User: A lone tryptophan sits on a strand of this site, on a DUF3870 domain-containing protein from Eubacteriales. What does a nanobody need to fit there?

Target: MKYPNNSILVVGQAKPSRDDAIYMTHGEFYISLVVERDSGWILDVECNTILSVTSDFVASMFVGKNLRTDLQVLEAEIRSRYFALTQKPLIACMKDAYHRYIAVTGEN

Starting nanobody: EVQLVESGGGLVQPGRSLTLSCAASGFPVSKVLIGWYRQAPGKQRELVAAIVYQNIMLADSVKGRFTISRDNAKNSIYLQMNSLRPEDTALYYCAALFLRQGESYWGQGTQVTVSS

This is the structural model for those sequences.
């Protein structure tokens, strides 16, 4: 059985700098979040990073957090634990994914 | 080979406690998102509590009453349910989600009924 029926996929995007290896390979940085629709719990995460350890580390920060309530906590963790040229792109991706989630599930 | 076996459900009066257990085999519980979902008649299945990495997830409706724990040595998880209410009546499923692959495995469920 795949993800629970009440989960949705939201994808956040941000452009990394032209010098970033992600831009040279993929052109944009993005994060896919599988989220339980009504509650906002993040069930699974993947980024388009080159190295799997990087994507796994990002997943370890995000999975089990709540997209409705934990943006500030997640931003603080990224700033204190994720040291790469994609730090600001990752924060932007997270905020973009949040806005898509609110647009699909929330009202104003 | 992947198996999840729940136990501990039953009929209890409001205000009482129950402990649900889930024994896992075929994979280490430390490597997955694992926890409890519940489904009441006519309602959608909802996440109650889960553990993944160092994070604990609890539904708002059970905060302060339910506690989830994981015992890696016994490859098991537990749900301590205190101050039970009639609205906690549901079939409780142990579930494990394998990250990145998106595969989920579910137990058969254990019934919890809270009534006078």
């Amino acid at each position: 059985m795949k993800y629970p029926n009440n989960s949705i996929l939201v994808v956040g995007q941000a452009k990394p700098s032209r010098d970033d290896a992600i831009y040279m390979t993929h052109g944009e940085f993005y994060i896919s979040l599988v989220v339980e629709r009504d509650s906002g719990w993040i069930l699974d995460v993947e980024c388009n990073t080159i190295l799997s350890v990087t994507s796994d580390f990002v997943a370890s920060m995000f999975v089990g957090k709540n997209l409705r309530t934990d943006l500030q906590v997640l931003e603080a963790e990224i700033r204190s634990r994720y040291f790469a040229l994609t730090q600001k792109p990752l924060i932007a991706c997270m905020k973009d994914a949040y806005h898509r989630y609110i647009a699909v599930t929330g009202e104003n | 080979e992947v198996q999840l076996v729940e136990s501990g459900g039953g009929l209890v009066q409001p205000g009482r406690s129950l402990t649900l257990s889930c024994a896992a085999s075929g994979f280490p519980v430390s490597k997955v998102l694992i926890g409890w979902y519940r489904q009441a008649p006519g309602k959608q299945r909802e996440l109650v509590a889960a553990i993944v990495y160092q994070n604990i997830m609890l539904a708002d409706s059970v905060k302060g009453r339910f506690t989830i724990s994981r015992d890696n040595a016994k490859n098991s998880i537990y749900l301590q349910m205190n101050s039970l209410r009639p609205e906690d009546t549901a079939l409780y499923y142990c579930a494990a989600l394998f990250l990145r692959q998106g595969e989920s495995y579910w137990g058969q469920g254990t019934q919890v009924t809270v009534s006078s």

Model: Structures and outcomes here are all computed, and none is confirmed by experiment. Numbering is sequential along each chain, not by an antibody scheme. Each trial mutates the parent, the best nanobody so far.

User: What does Y53F do in CDR2?

Model: Predicted binding is about the same, so the parent stays. Either ring rests on the target's S60 and V63, suggesting that the hydroxyl adds little.

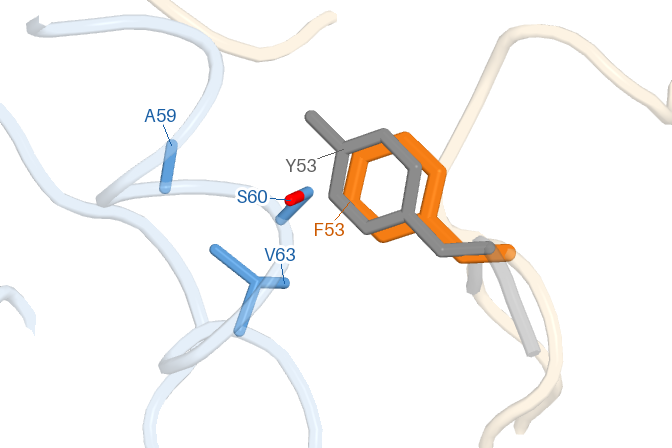
Y53F beside target A59, S60 and V63, with the old side chain gray, the new orange and the target blue. The close-ups each come from a single predicted structure, whose polar contacts are dashed; only those that persist from model to model count as bonds in the text.

User: And Y53K?

Model: It is predicted to weaken binding. Lysine only grazes the target's S60 and leaves V63, so a flexible, charged side chain seems a poor cover for this patch. The binder's W106 also loses target M1.

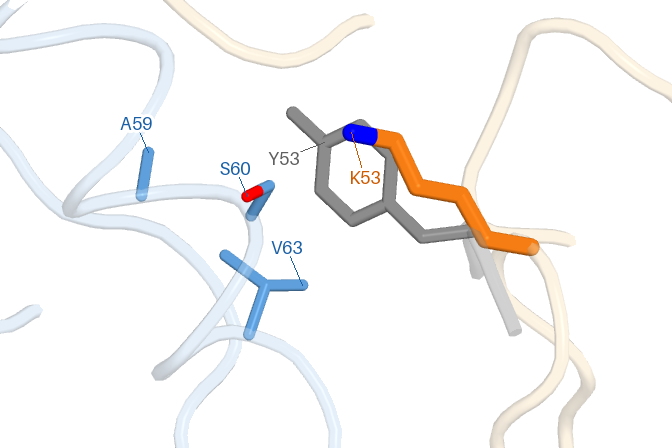
Y53K beside target A59, S60 and V63.

User: What about V52L in CDR2 with S104T in CDR3?

Model: Together they are predicted to weaken binding greatly. In the parent, V52 lies against target V63, and S104 hydrogen-bonds to the backbone of target M1 and K2. The variant cannot be placed reliably, and this trial cannot separate the mutations.

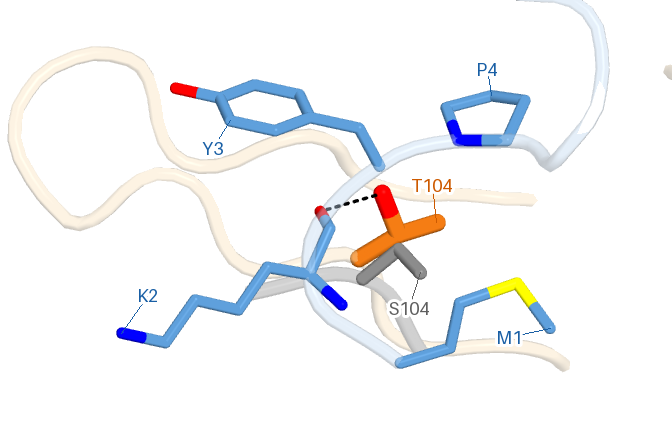
S104T beside target M1, K2, Y3 and P4.

User: How does I56Y fare in CDR2?

Model: Predicted binding hardly moves, and the mutation is dropped. Isoleucine has no steady contact and tyrosine merely brushes target G64, so the position looks peripheral.

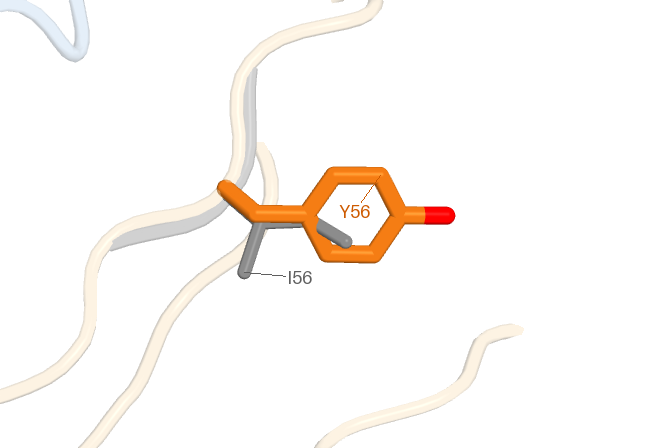
I56Y, with no target residue near enough to draw.

User: And L97I in CDR3?

Model: This is predicted to strengthen binding and becomes the parent. Leucine touches the target's Y3 and L43, while isoleucine touches Y3 and P4. Branching nearer the backbone may suit the target's N-terminal loop while keeping the position hydrophobic.

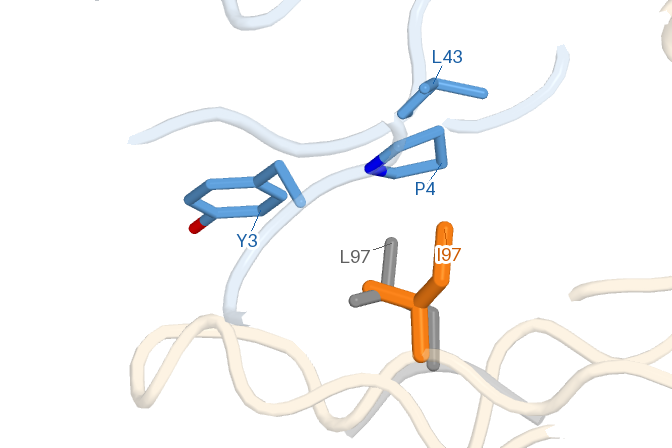
L97I among target Y3, P4 and L43.

User: What happens with G102K in the same CDR?

Model: A large weakening of binding is predicted. Glycine makes a backbone hydrogen bond with target Y3, whereas the lysine variant has no dependable pose. The loop may need glycine's small size or its freedom to bend.

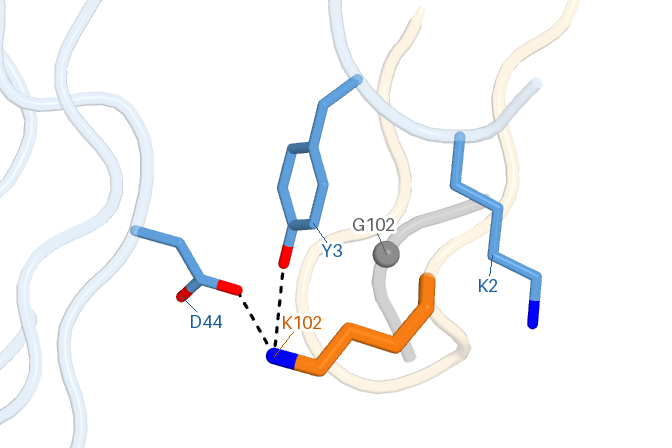
G102K beside target K2, Y3 and D44.

User: And nearby R100S?

Model: Binding is predicted to weaken. Arginine forms a salt bridge with the target's D56, lies against its E46 and S55, and hydrogen-bonds to its V45 and S55. Serine keeps only the backbone's hydrogen bond to target D44, probably lacking the reach and positive charge for this acidic patch.

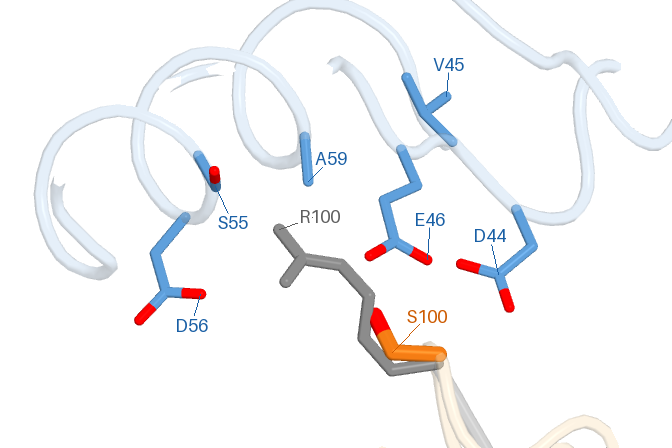
R100S beside target D44, E46, S55 and D56.

User: What about L58Q in CDR2 together with I97L?

Model: The pair is predicted to weaken binding. Position 58 skims target W41 either way, while position 97 trades target P4 for L43. Undoing the earlier gain could explain this, though glutamine may contribute.

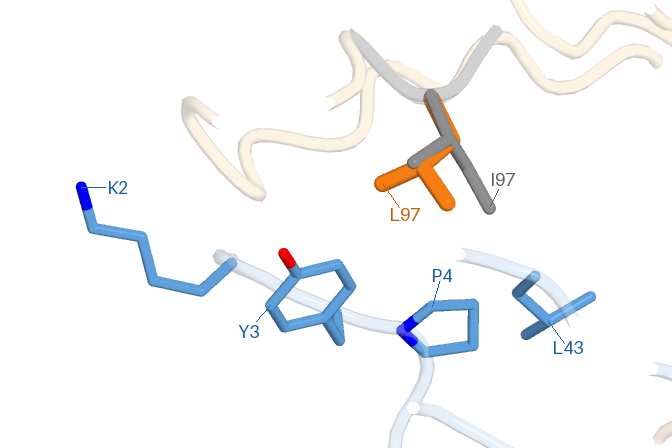
I97L among target K2, Y3, P4 and L43.

User: What does M57L do in CDR2?

Model: It is predicted to weaken binding. Both side chains sit against the target's W41 and G64, so the contacts do not explain the difference.

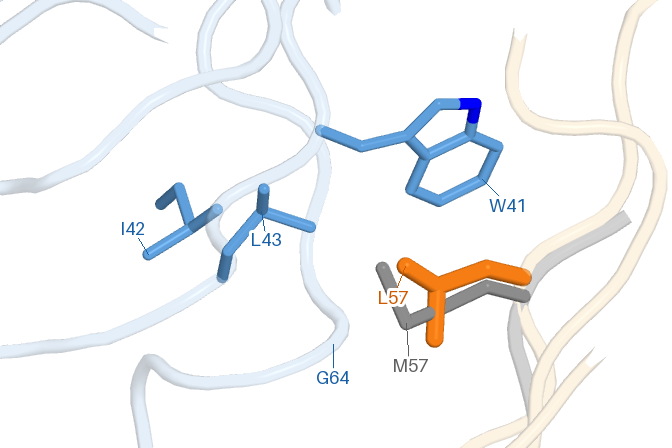
M57L beside target W41 and G64.

User: And L58P next door?

Model: Predicted binding weakens sharply. Leucine only brushes target W41, yet the proline variant has no reliable placement. Proline restricts the backbone and removes its amide hydrogen, which may distort this stretch.

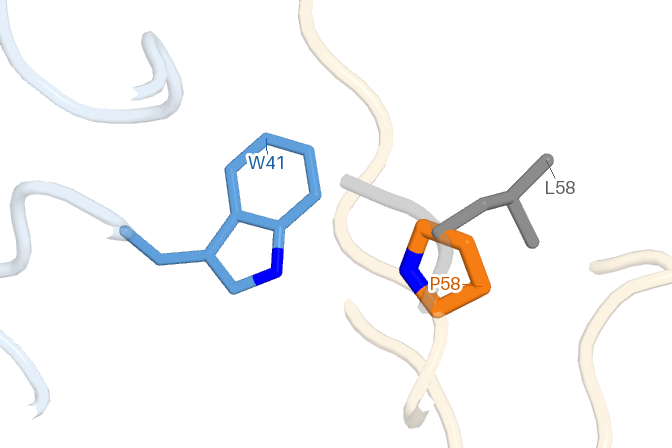
L58P beside target W41.

User: How about M57F?

Model: This is predicted to weaken binding severely, leaving no trustworthy pose. Methionine's flexible, unbranched chain may settle against target W41 and G64 in a way that neither a rigid ring nor branched leucine can.

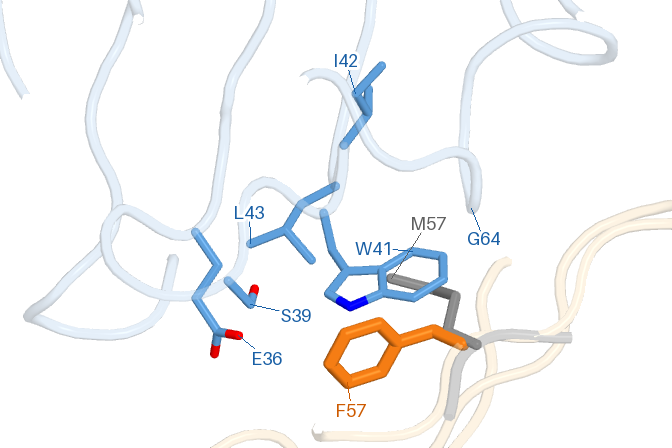
M57F beside target E36, W41 and G64.

User: What does E103G do in CDR3?

Model: It leaves predicted binding about level and is not kept. Glutamate grazes the target's M1 and K2, and glycine only K2. Backbone hydrogen bonds from binder G102 and S104 to target Y3 and M1 disappear, suggesting that neither is indispensable.

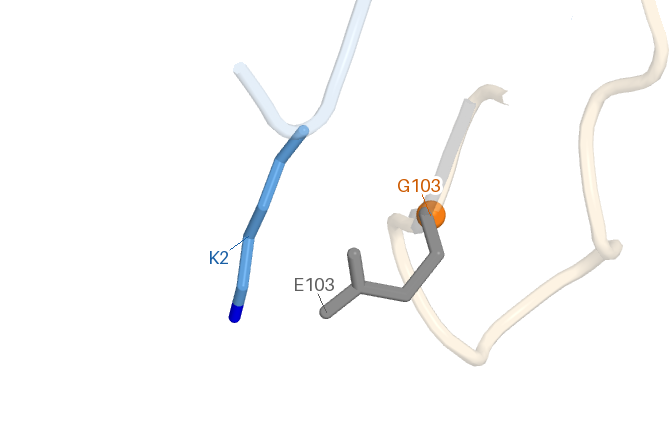
E103G beside target K2.

User: And V52L alone?

Model: Binding is predicted to weaken greatly. Valine's packing against target V63 gives way to an uncertain pose, perhaps because there is no room for an extra carbon. This mutation could account for the earlier result with S104T.

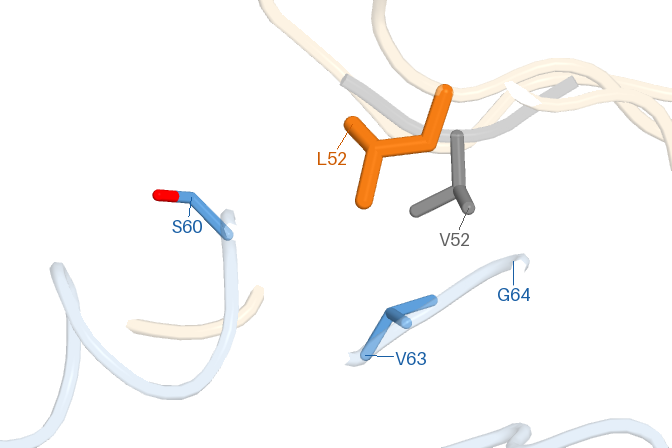
V52L beside target S60, V63 and G64.

User: What about L58V?

Model: No real change in binding is predicted, so the parent stands. Valine skims target W41 as leucine does, which fits the idea that proline's problem lies in the backbone.

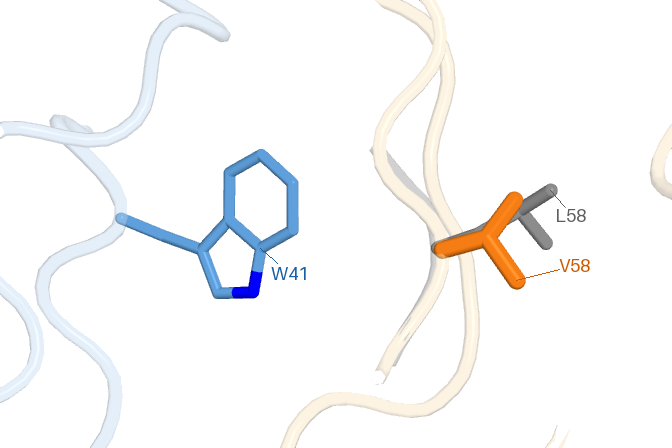
L58V beside target W41.

User: How do Y53L and S104V fare together?

Model: They are predicted to strengthen binding, and both enter the parent. Leucine keeps target S60 but loses V63. Valine exchanges hydrogen bonds with the backbone of target M1 and K2 for packing against Y3 and P4. Those rings plausibly suit a nonpolar neighbor, but neither mutation can be credited alone.

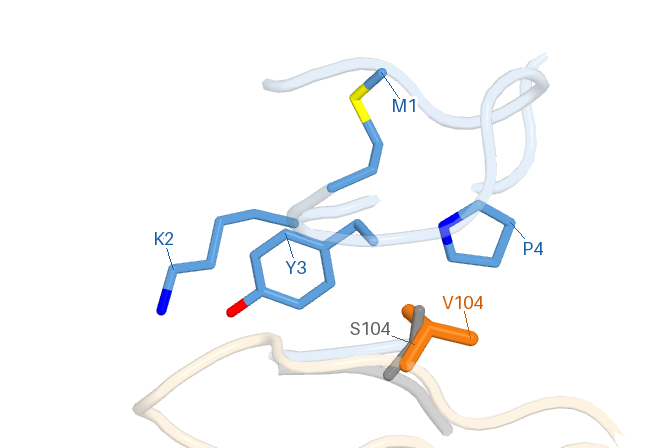
S104V beside target M1, K2, Y3 and P4.

User: And G102T?

Model: The prediction is weaker binding. Threonine leans on target Y3 in place of glycine's backbone hydrogen bond, and neighboring CDR3 contacts rearrange. As with lysine, a side chain here may disturb the loop's shape.

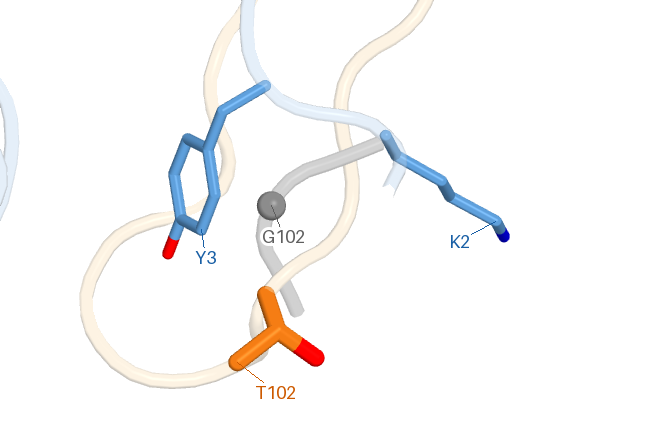
G102T beside target K2 and Y3.

User: What about I97M with R100E?

Model: This combination is predicted to weaken binding drastically. The parent's I97 meets target Y3 and P4, and its R100 pairs with target D56, but the variant has no credible pose. Repulsion between glutamate and the acidic patch is plausible, though methionine's share is unknown.

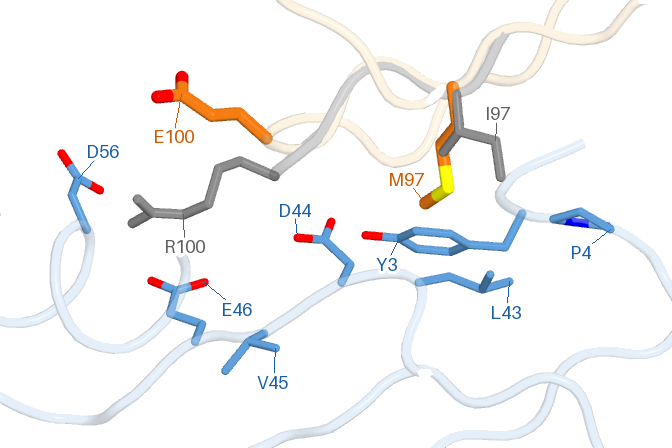
R100E and I97M laid onto the earlier design's pose, near target Y3, P4, D44, E46 and D56.

User: What does L99V do in CDR3?

Model: It is predicted to weaken binding. The shorter side chain leaves target D44 for V63, and the binder's Q101 and G102 lose backbone hydrogen bonds to target K2 and Y3. Valine may be too small to support the loop here.

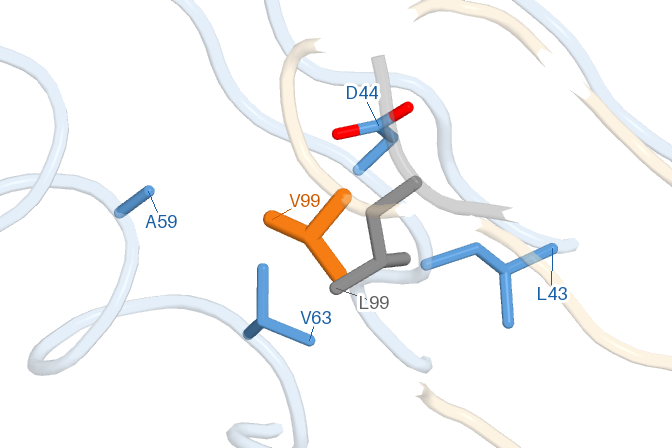
L99V among target L43, D44, A59 and V63.

User: And L99Y?

Model: Tyrosine is predicted to strengthen binding and is carried forward. It keeps leucine's contact with target D44 and adds A59 and V63, so its long ring seems to span the gap from strand to helix. Meanwhile, binder I97 moves from target Y3 and P4 to L43, and binder R100 shifts its packing from target E46 to S55 and D56.

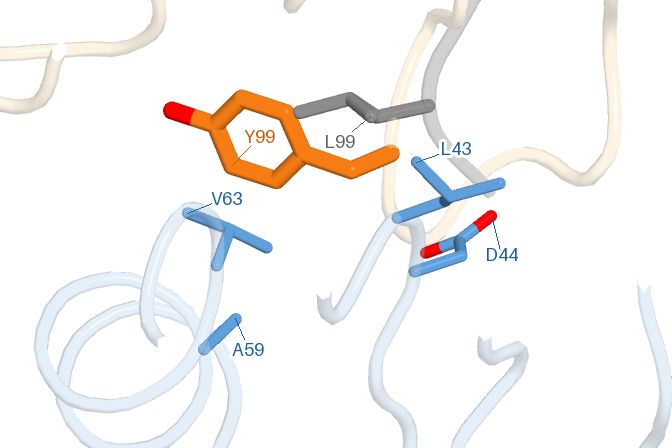
L99Y among target L43, D44, A59 and V63.

User: Which design comes out best overall?

Model: The one carrying Y53L, L97I, L99Y and S104V. It is predicted to bind far more strongly than the starting nanobody, with a confidently modelled interface.

Final nanobody: EVQLVESGGGLVQPGRSLTLSCAASGFPVSKVLIGWYRQAPGKQRELVAAIVLQNIMLADSVKGRFTISRDNAKNSIYLQMNSLRPEDTALYYCAAIFYRQGEVYWGQGTQVTVSS

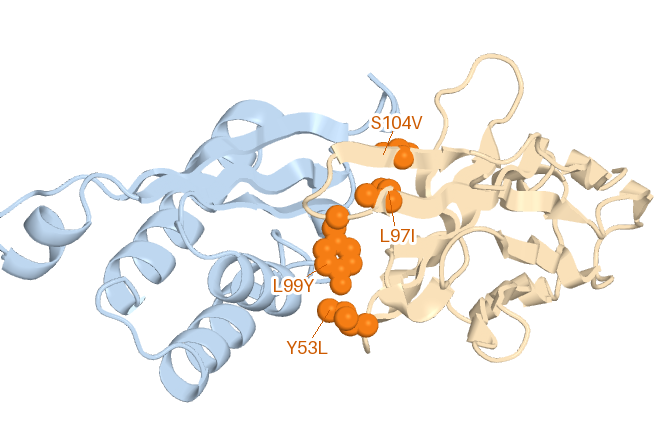
The final complex, with the target pale blue, the binder pale orange and the mutated side chains as orange spheres.

User: So what does this target want from a binder?

Model: In CDR3, the predictions favor arginine at 100, which ends up in salt bridges with target E46 and D56, and tyrosine at 99 reaching across target D44, A59 and V63. They also favor isoleucine at 97, finally against target L43, and glycine at 102. Valine at 104, by the target's N-terminus, and leucine at 53, on target S60, are supported as a pair.

In CDR2, they favor compact valine at 52 against target V63 and flexible methionine at 57 against target W41 and G64. The binder's L33, N55 and several framework residues add contacts, but their preferences are untested. Positions 56, 58 and 103 tolerate some changes without a predicted gain.

The predictions argue against leucine at 52, lysine at 53, leucine or phenylalanine at 57, proline at 58, valine at 99, losing the arginine at 100, and adding a side chain at 102.